Changing a nanobody against the UPF0122 protein HXK80_08675

The target is the UPF0122 protein HXK80_08675 from a Lachnospiraceae bacterium: MDGIIDLGRLYDFYGELLTVHQRQIYEAAVYEDLSLNEIAKENGITKQGVHDLIRRCTRTMEAYEEKLHMIERFQRLQALCEETSTLCQDASLSREELAAGTEEKLQLMLQAISQD

The starting nanobody, numbered sequentially along its chain, is: EVQLVESGGGLVQPGGSLRLSCTASGMGAYGLKAGWYRQAPGNQRELAATIRGAILIKYADSVKGRFTISRDKNTVYLQMNSLKPEDTAVYYCHLRVLTGEADIEDYWGQGTQVTVSS

Predicted structure:
Amino acid sequence: MDGIIDLGRLYDFYGELLTVHQRQIYEAAVYEDLSLNEIAKENGITKQGVHDLIRRCTRTMEAYEEKLHMIERFQRLQALCEETSTLCQDASLSREELAAGTEEKLQLMLQAISQD
Amino acid sequence: EVQLVESGGGLVQPGGSLRLSCTASGMGAYGLKAGWYRQAPGNQRELAATIRGAILIKYADSVKGRFTISRDKNTVYLQMNSLKPEDTAVYYCHLRVLTGEADIEDYWGQGTQVTVSS
């Protein structure tokens, strides 16, 4: 992936797998808008040390996503939920059309849940 | 090294909707925060919305309930509904990143015009 890596999204799904120290530094950068210098001072390390820690944590969480696909699966489920909601709000559908469409979306949701 | 390309602005009547897009490109950059800011003629640039990860979203009071910020990979969106003449402004995409040189930098798009005509 050649784009910008969203650190907050990785942390939302996999941050609990990091150590307490790693989480404190990662959250300071992502949630608290602290500069690397401020984080470095608070932790008694260098600015480059903070950057290296964030990079290693990011690689670790990316490796978890490559094996577990939790972000991908939840994104798929969210899309299916939104499609189902749209279906349920379509007044032009007969009862039979709504039932069939809803059953199809539920089966796709079950497939996404069991995707391993 | 990050480049931001905005689109989706235009002319719309009051009550209408627009969806702004901002696509980011850049190698080795870590995204910390994304947002949309706006600037009406004669005013200072002001926050409309920011997003960090999936859960930390903030809106200006003037747009709350009408605008929705979202992000999909390298694209940040602003869905603008129930538009009012007061929403007329140039809208700027903002991205805060951690660079490969251990620096935090702020990048801005060139802006996209939104005009709500009465």

Every structure and outcome here is computed by a prediction model, and nothing has been measured.

Trial 1 makes two changes to the nanobody, L56V in CDR2 and A102S in CDR3. L56 rests against target Y31, and A102 against target H51. The pair is predicted to be tolerated, with no real gain, so the starting design stays. V56 still reaches Y31, while S102 only grazes target L36 and H51. A shorter hydrophobic side chain seems enough to cover the tyrosine.

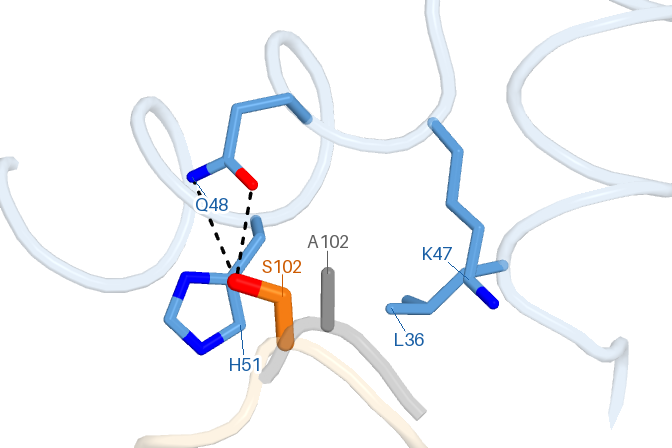
A102S near target L36, K47, Q48 and H51, with the old side chain in gray, the new one in orange and target residues in blue. Dashes in these pictures mark polar contacts in a single prediction; the discussion ignores those that don't recur across predictions.

Trial 2 is G53V in CDR2, where the glycine lightly brushes target D6, G8, R9 and D12. This change is predicted to diminish binding sharply and is dropped. The model cannot place the nanobody with confidence. Glycine fits tight spaces and allows backbone angles that other residues resist, and valine may fail on either count.

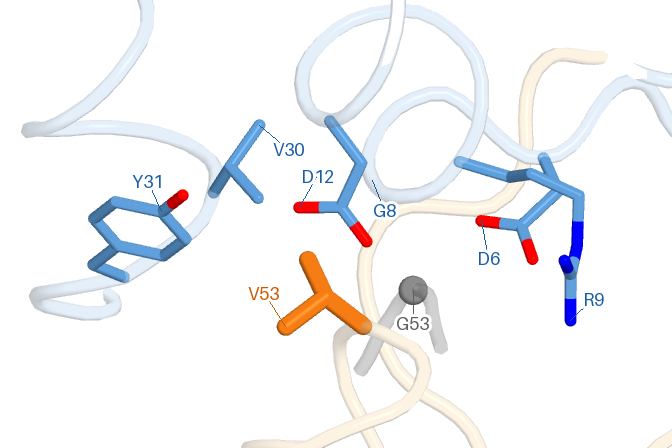
G53V with target D6, G8, R9, D12, V30 and Y31.

Trial 3 combines Y30H in CDR1 with R52D in CDR2. Y30 lies against target I5, L7 and R55, while R52 forms a salt bridge with target D33 and a hydrogen bond to the backbone of target Y31. The variant comes out far behind in the prediction and is discarded. No reliable complex emerges. Histidine offers less hydrophobic surface than tyrosine, and aspartate could repel D33, but the two effects cannot be separated.

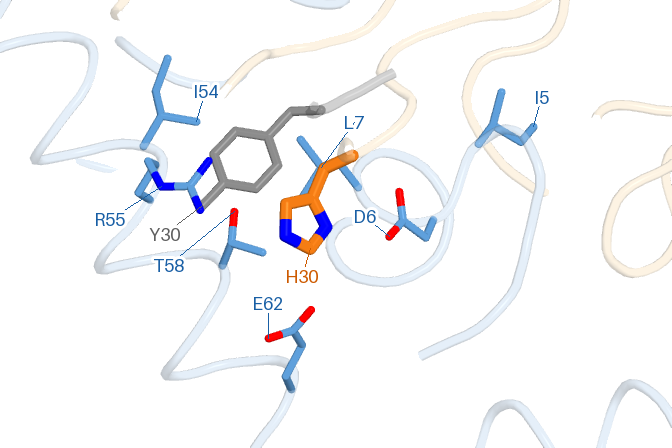
Y30H among target I5, D6, L7, I54, R55, T58 and E62.

Trial 4 pairs G31E in CDR1 with R52P. G31 makes backbone-to-backbone hydrogen bonds with target I5 and L7, and R52 holds target D33 and Y31. Together the changes are expected to hurt, so neither is kept. E31 preserves the backbone bonds but brings a negative charge close to target D6. P52 leans on Y31 without the salt bridge. Elsewhere, nanobody I55 meets target D12, while nanobody N74 and L95 stop packing against target G3 and I4. Charge repulsion is a plausible cause, as is proline constraining CDR2.

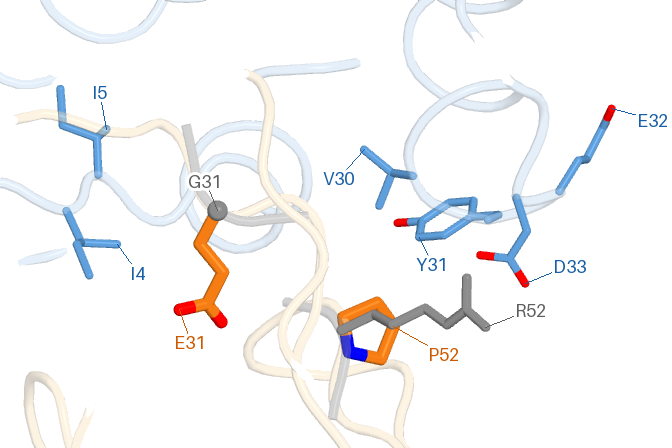
G31E and R52P with target I4, I5, V30, Y31, E32 and D33.

Trial 5 makes M27L in CDR1 and T99N in CDR3. M27 has only a glancing contact with target D2, and the backbone of T99 hydrogen-bonds to target H51. Predicted binding is about unchanged, and the starting design remains. L27 skims target M1 and D2, and N99 keeps the bond to H51. Position 27 looks peripheral, and at 99 one small polar residue can apparently replace another.

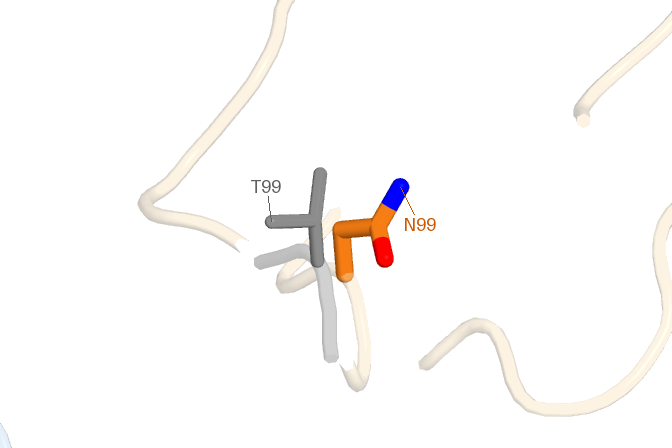
T99N, with no target residue close enough to be drawn.

Trial 6 changes two CDR3 residues, R96Y and I104V. R96 is salt-bridged to target D33, and I104 sits against target S35 and L36. The combination is predicted to destabilize the complex severely and is set aside. The model finds no dependable binding arrangement. Tyrosine removes a positive partner for D33 and valine shortens a hydrophobic contact, so either or both could be responsible.

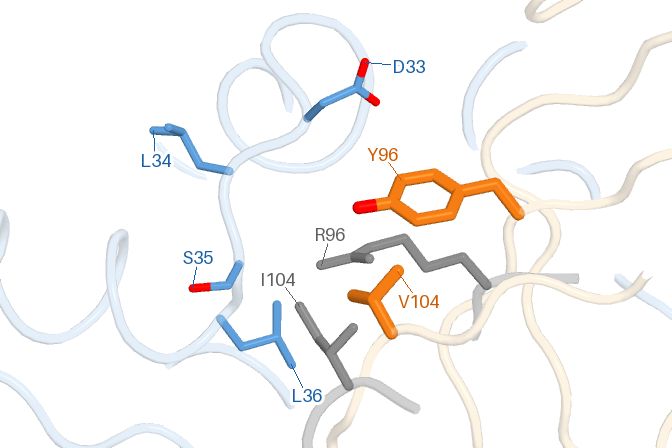
R96Y and I104V beside target D33, L34, S35 and L36.

Trial 7 tries T99I and D103S, also in CDR3. T99 provides the backbone bond to target H51, and D103 a salt bridge to target K47. The pair comes out behind in the prediction and is not carried forward. The nanobody's placement becomes uncertain. Serine is uncharged and may be too short to hold K47, while a hydrophobic residue at 99 may change how the loop sits.

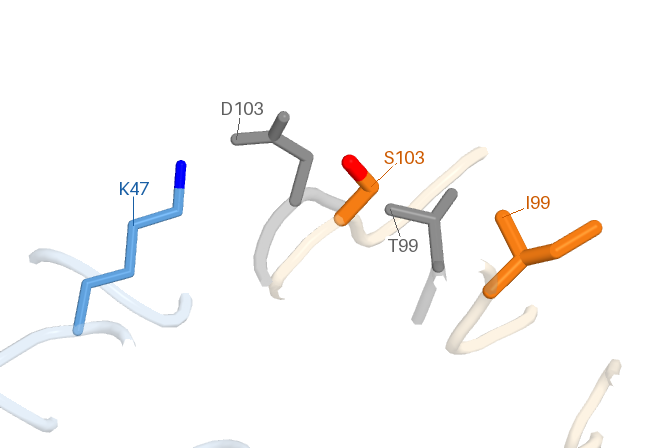
T99I and D103S with target K47.

Trial 8 is A54R in CDR2, where the alanine's backbone hydrogen-bonds to target D12. The change is predicted to be tolerated but no better, so alanine stays. R54 keeps that bond and reaches target F74, and nanobody A102 gains a backbone bond to target K47. There appears to be room for a larger side chain, though the cost of a positive charge near target R9 may cancel the added contact.

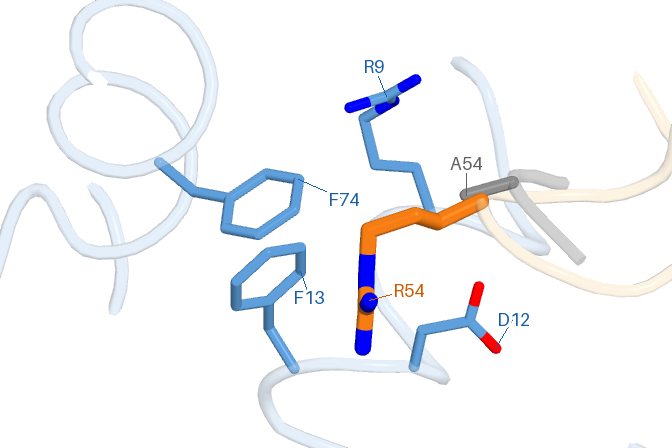
A54R with target R9, D12, F13 and F74.

Trial 9 is G100M in CDR3, at a glycine that just skirts target H51 and R55. It comes out level in the prediction and is not adopted. M100 makes only faint contact with H51, while nanobody L32 and N74 lose their packing on target A29 and G3. The methionine seems to find no pocket to fill.

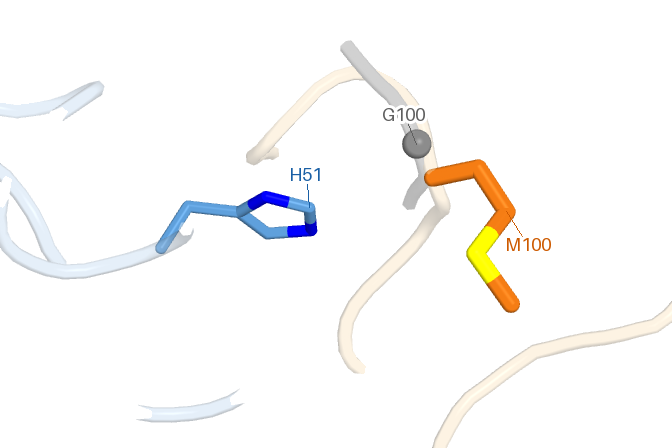
G100M near target H51.

Trial 10 combines G31S with A54I. Both old residues interact through their backbones, G31 with target I5 and L7 and A54 with target D12. The pair is predicted to boost binding, and this becomes the best design so far. The backbone bonds survive, and I54 now nestles against target R9, F13 and F74. Nanobody A29 and I55 pick up contacts with target I4 and D12, and framework R71 gains a backbone bond to target R9, though nanobody N74 leaves target G3. Isoleucine covering the phenylalanines is an appealing explanation, but serine's share is unknown.

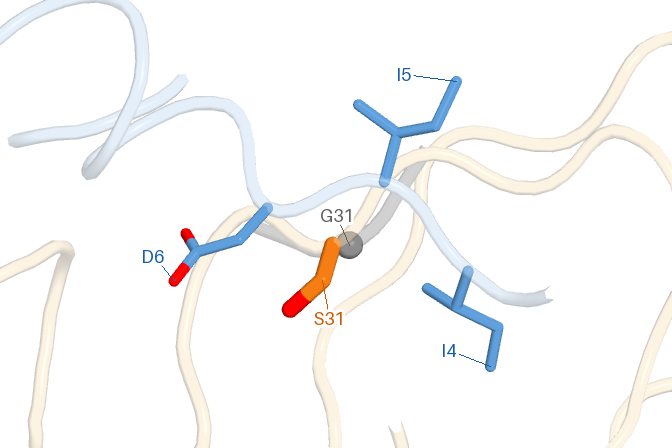
G31S alongside target I4, I5 and D6.

Trial 11 adds L32W in CDR1 and A102L to that design. L32 is tucked against target L7, A29 and V30, while A102 has slight contact with target L36 and H51. The changes are predicted to be very damaging and are dropped. No trustworthy structure of the complex results. Both side chains grow, and tryptophan may overfill a space suited to leucine, although crowding at 102 is also possible.

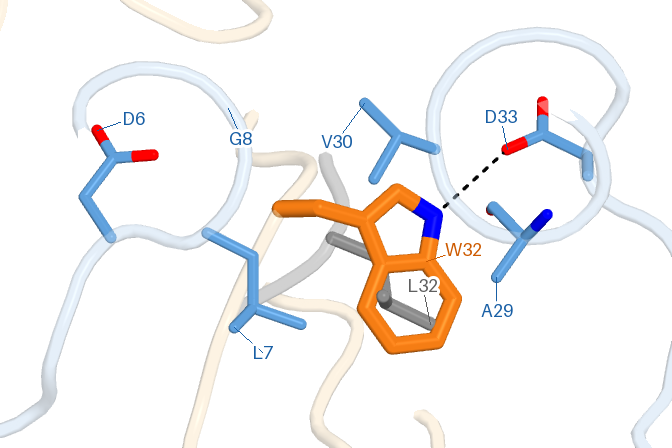
L32W with target D6, L7, G8, A29, V30 and D33.

Trial 12 makes Y30K and T99Y. Y30 covers target I5, L7, R55 and T58, and T99 has its backbone bond to target H51. This pair is expected to hurt badly, so the best design so far stands. The model cannot settle on a docking position. Lysine replaces an aromatic ring with a positive charge near target R55, and tyrosine adds bulk at 99. Both replacements of Y30 accompany large predicted losses, but neither is tested alone.

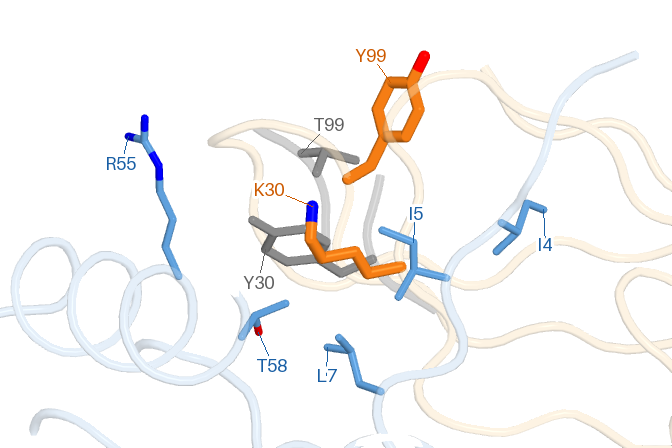
Y30K and T99Y with target I4, I5, L7, R55 and T58.

Trial 13 is I55R in CDR2, where the isoleucine presses against target D12. The change is predicted to be advantageous and joins G31S and A54I in the best design so far. The new arginine makes only marginal contact with D12, so the contacts do not explain the gain. A positive charge may simply suit the surroundings of an aspartate better than a hydrophobic group does.

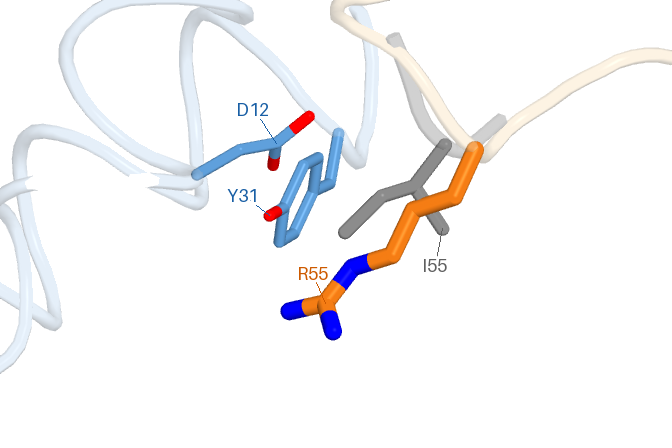
I55R with target D12 and Y31.

Trial 14 tries S31Q and I54T. S31 is backbone-bonded to target I5 and L7, and nanobody I54 contacts target R9, F13 and F74, with a backbone bond to D12. The variant is predicted to diminish binding and is rejected. Q31 keeps the backbone pairing. T54 packs against R9 and D12 and adds a hydrogen bond to D12, but loses both phenylalanines. That suggests hydrophobic contact is worth more here than another polar bond, although the larger glutamine could contribute too.

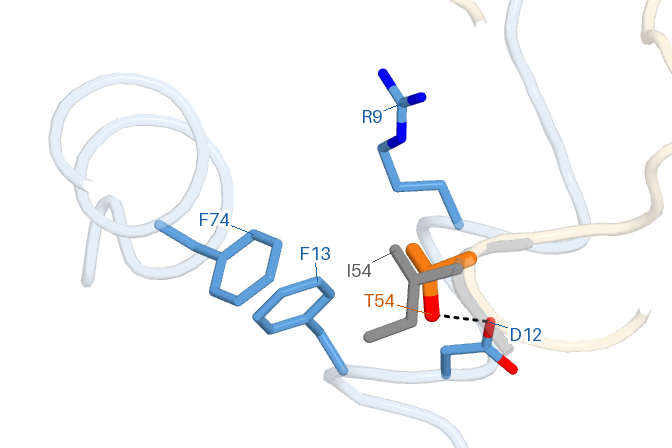
I54T with target R9, D12, F13 and F74.

Trial 15 makes R52A and D103N. In this design R52 rests on target Y31, bonds to the backbone of target V30 and is salt-bridged to target D33, while D103 is salt-bridged to target K47. The pair is predicted to stabilize the complex, and both changes enter the best design so far. A52 still touches Y31, and N103 holds K47 with a hydrogen bond. Nanobody G28 gains backbone pairing with target G3, nanobody K33 bonds to the backbone of target Y31, and nanobody R55 settles against target D12. The old salt bridges seem dispensable, at least together. Alanine may free space for its neighbors without aspartate's charge or proline's rigidity, but neither change is isolated.

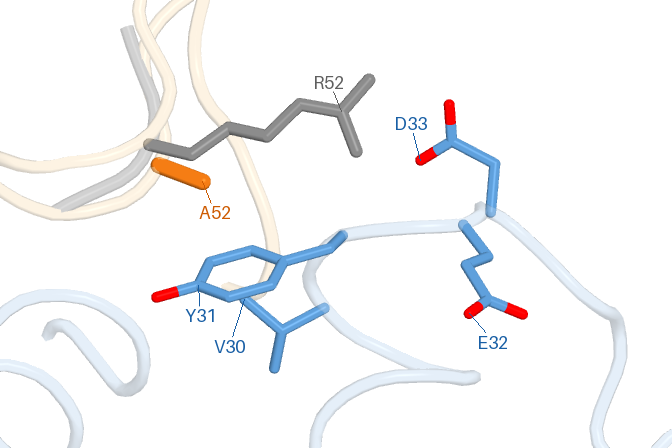
R52A with target V30, Y31, E32 and D33.

Trial 16 is G53W, at the glycine that lies just within reach of target D6, G8, R9 and D12. It comes out far behind in the prediction, and glycine is retained. The model gives no credible placement. Valine and tryptophan each cause a large predicted loss on their own, which points to a shortage of room or a need for glycine's backbone flexibility.

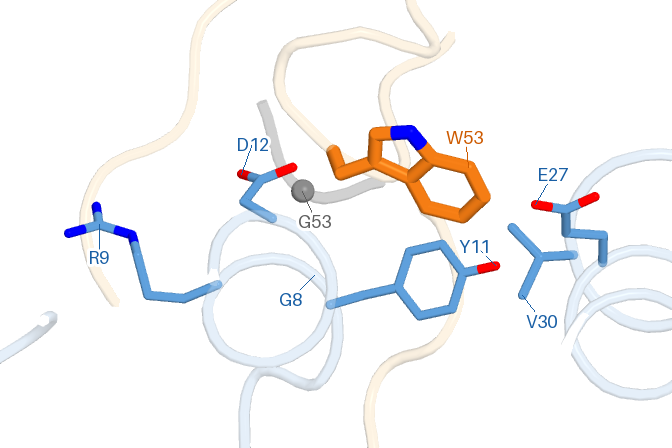
G53W with target G8, R9, Y11, D12, E27 and V30.

Trial 17 makes T99I alone, at the threonine whose backbone bonds to target H51. The change is predicted to be highly damaging and is not kept. I99 has no consistent contact with the target. Nanobody Y30 gains packing and a hydrogen bond with target E62, and nanobody A29 meets target I4. However, nanobody G28 and K33 lose their bonds to target G3 and Y31, and nanobody L32 leaves target A29. The effects reach well into CDR1, so residue 99 may shape CDR3 and with it the seating of the whole nanobody.

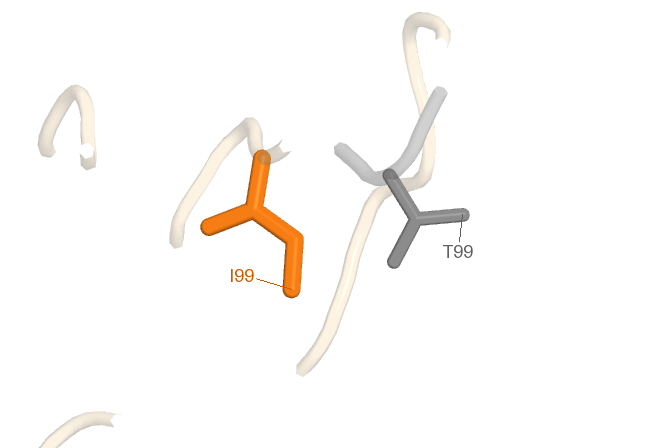
T99I, with no target residue near enough to be shown.

The best design overall comes from trial 15 and carries G31S, R52A, A54I, I55R and D103N. It comes out far ahead of the start in the prediction, with a moderately confident interface. Its sequence is: EVQLVESGGGLVQPGGSLRLSCTASGMGAYSLKAGWYRQAPGNQRELAATIAGIRLIKYADSVKGRFTISRDKNTVYLQMNSLKPEDTAVYYCHLRVLTGEANIEDYWGQGTQVTVSS

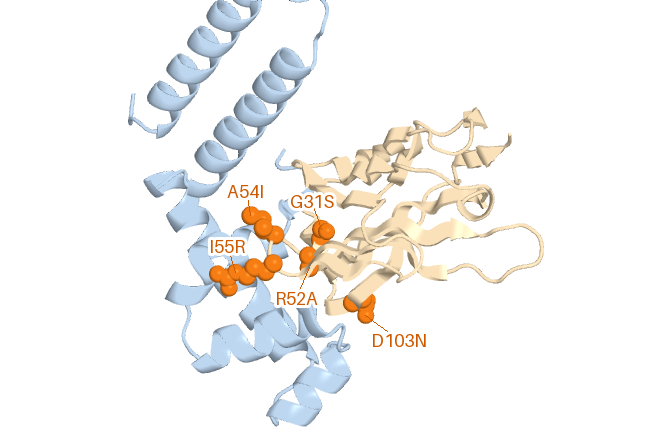
The whole final complex, with the target in pale blue, the nanobody in pale orange and side chains that differ from the start as orange spheres.

For this target, the predictions favor a CDR1 whose backbone, at positions 28, 29 and 31, pairs with target G3, I5 and L7, supported by framework R71 at target D6 and R9 and framework N74 at target I4. They favor a small residue at nanobody 31, tyrosine at 30 and leucine at 32, though all of that evidence comes from paired changes.

In CDR2, the predictions favor glycine at 53, a hydrophobic residue at 54 against target F13 and F74, and arginine at 55, which forms a salt bridge with target D12 in the final model. Alanine at 52 and leucine or valine at 56 cover target Y31. Target D33 keeps nanobody K33 and R96 as partners.

In CDR3, the favored design packs L98 against target L36, H51 and I54, and I104 against target S35 and L36. It has a small polar residue at 99, a small one at 102, and a neutral hydrogen-bonding partner for target K47 at 103. The clearest things to avoid are a bulky residue at 53 and isoleucine at 99. Less certainly, the predictions also disfavor acidic residues beside target D6 or D33 and extra bulk at nanobody 32 or 102.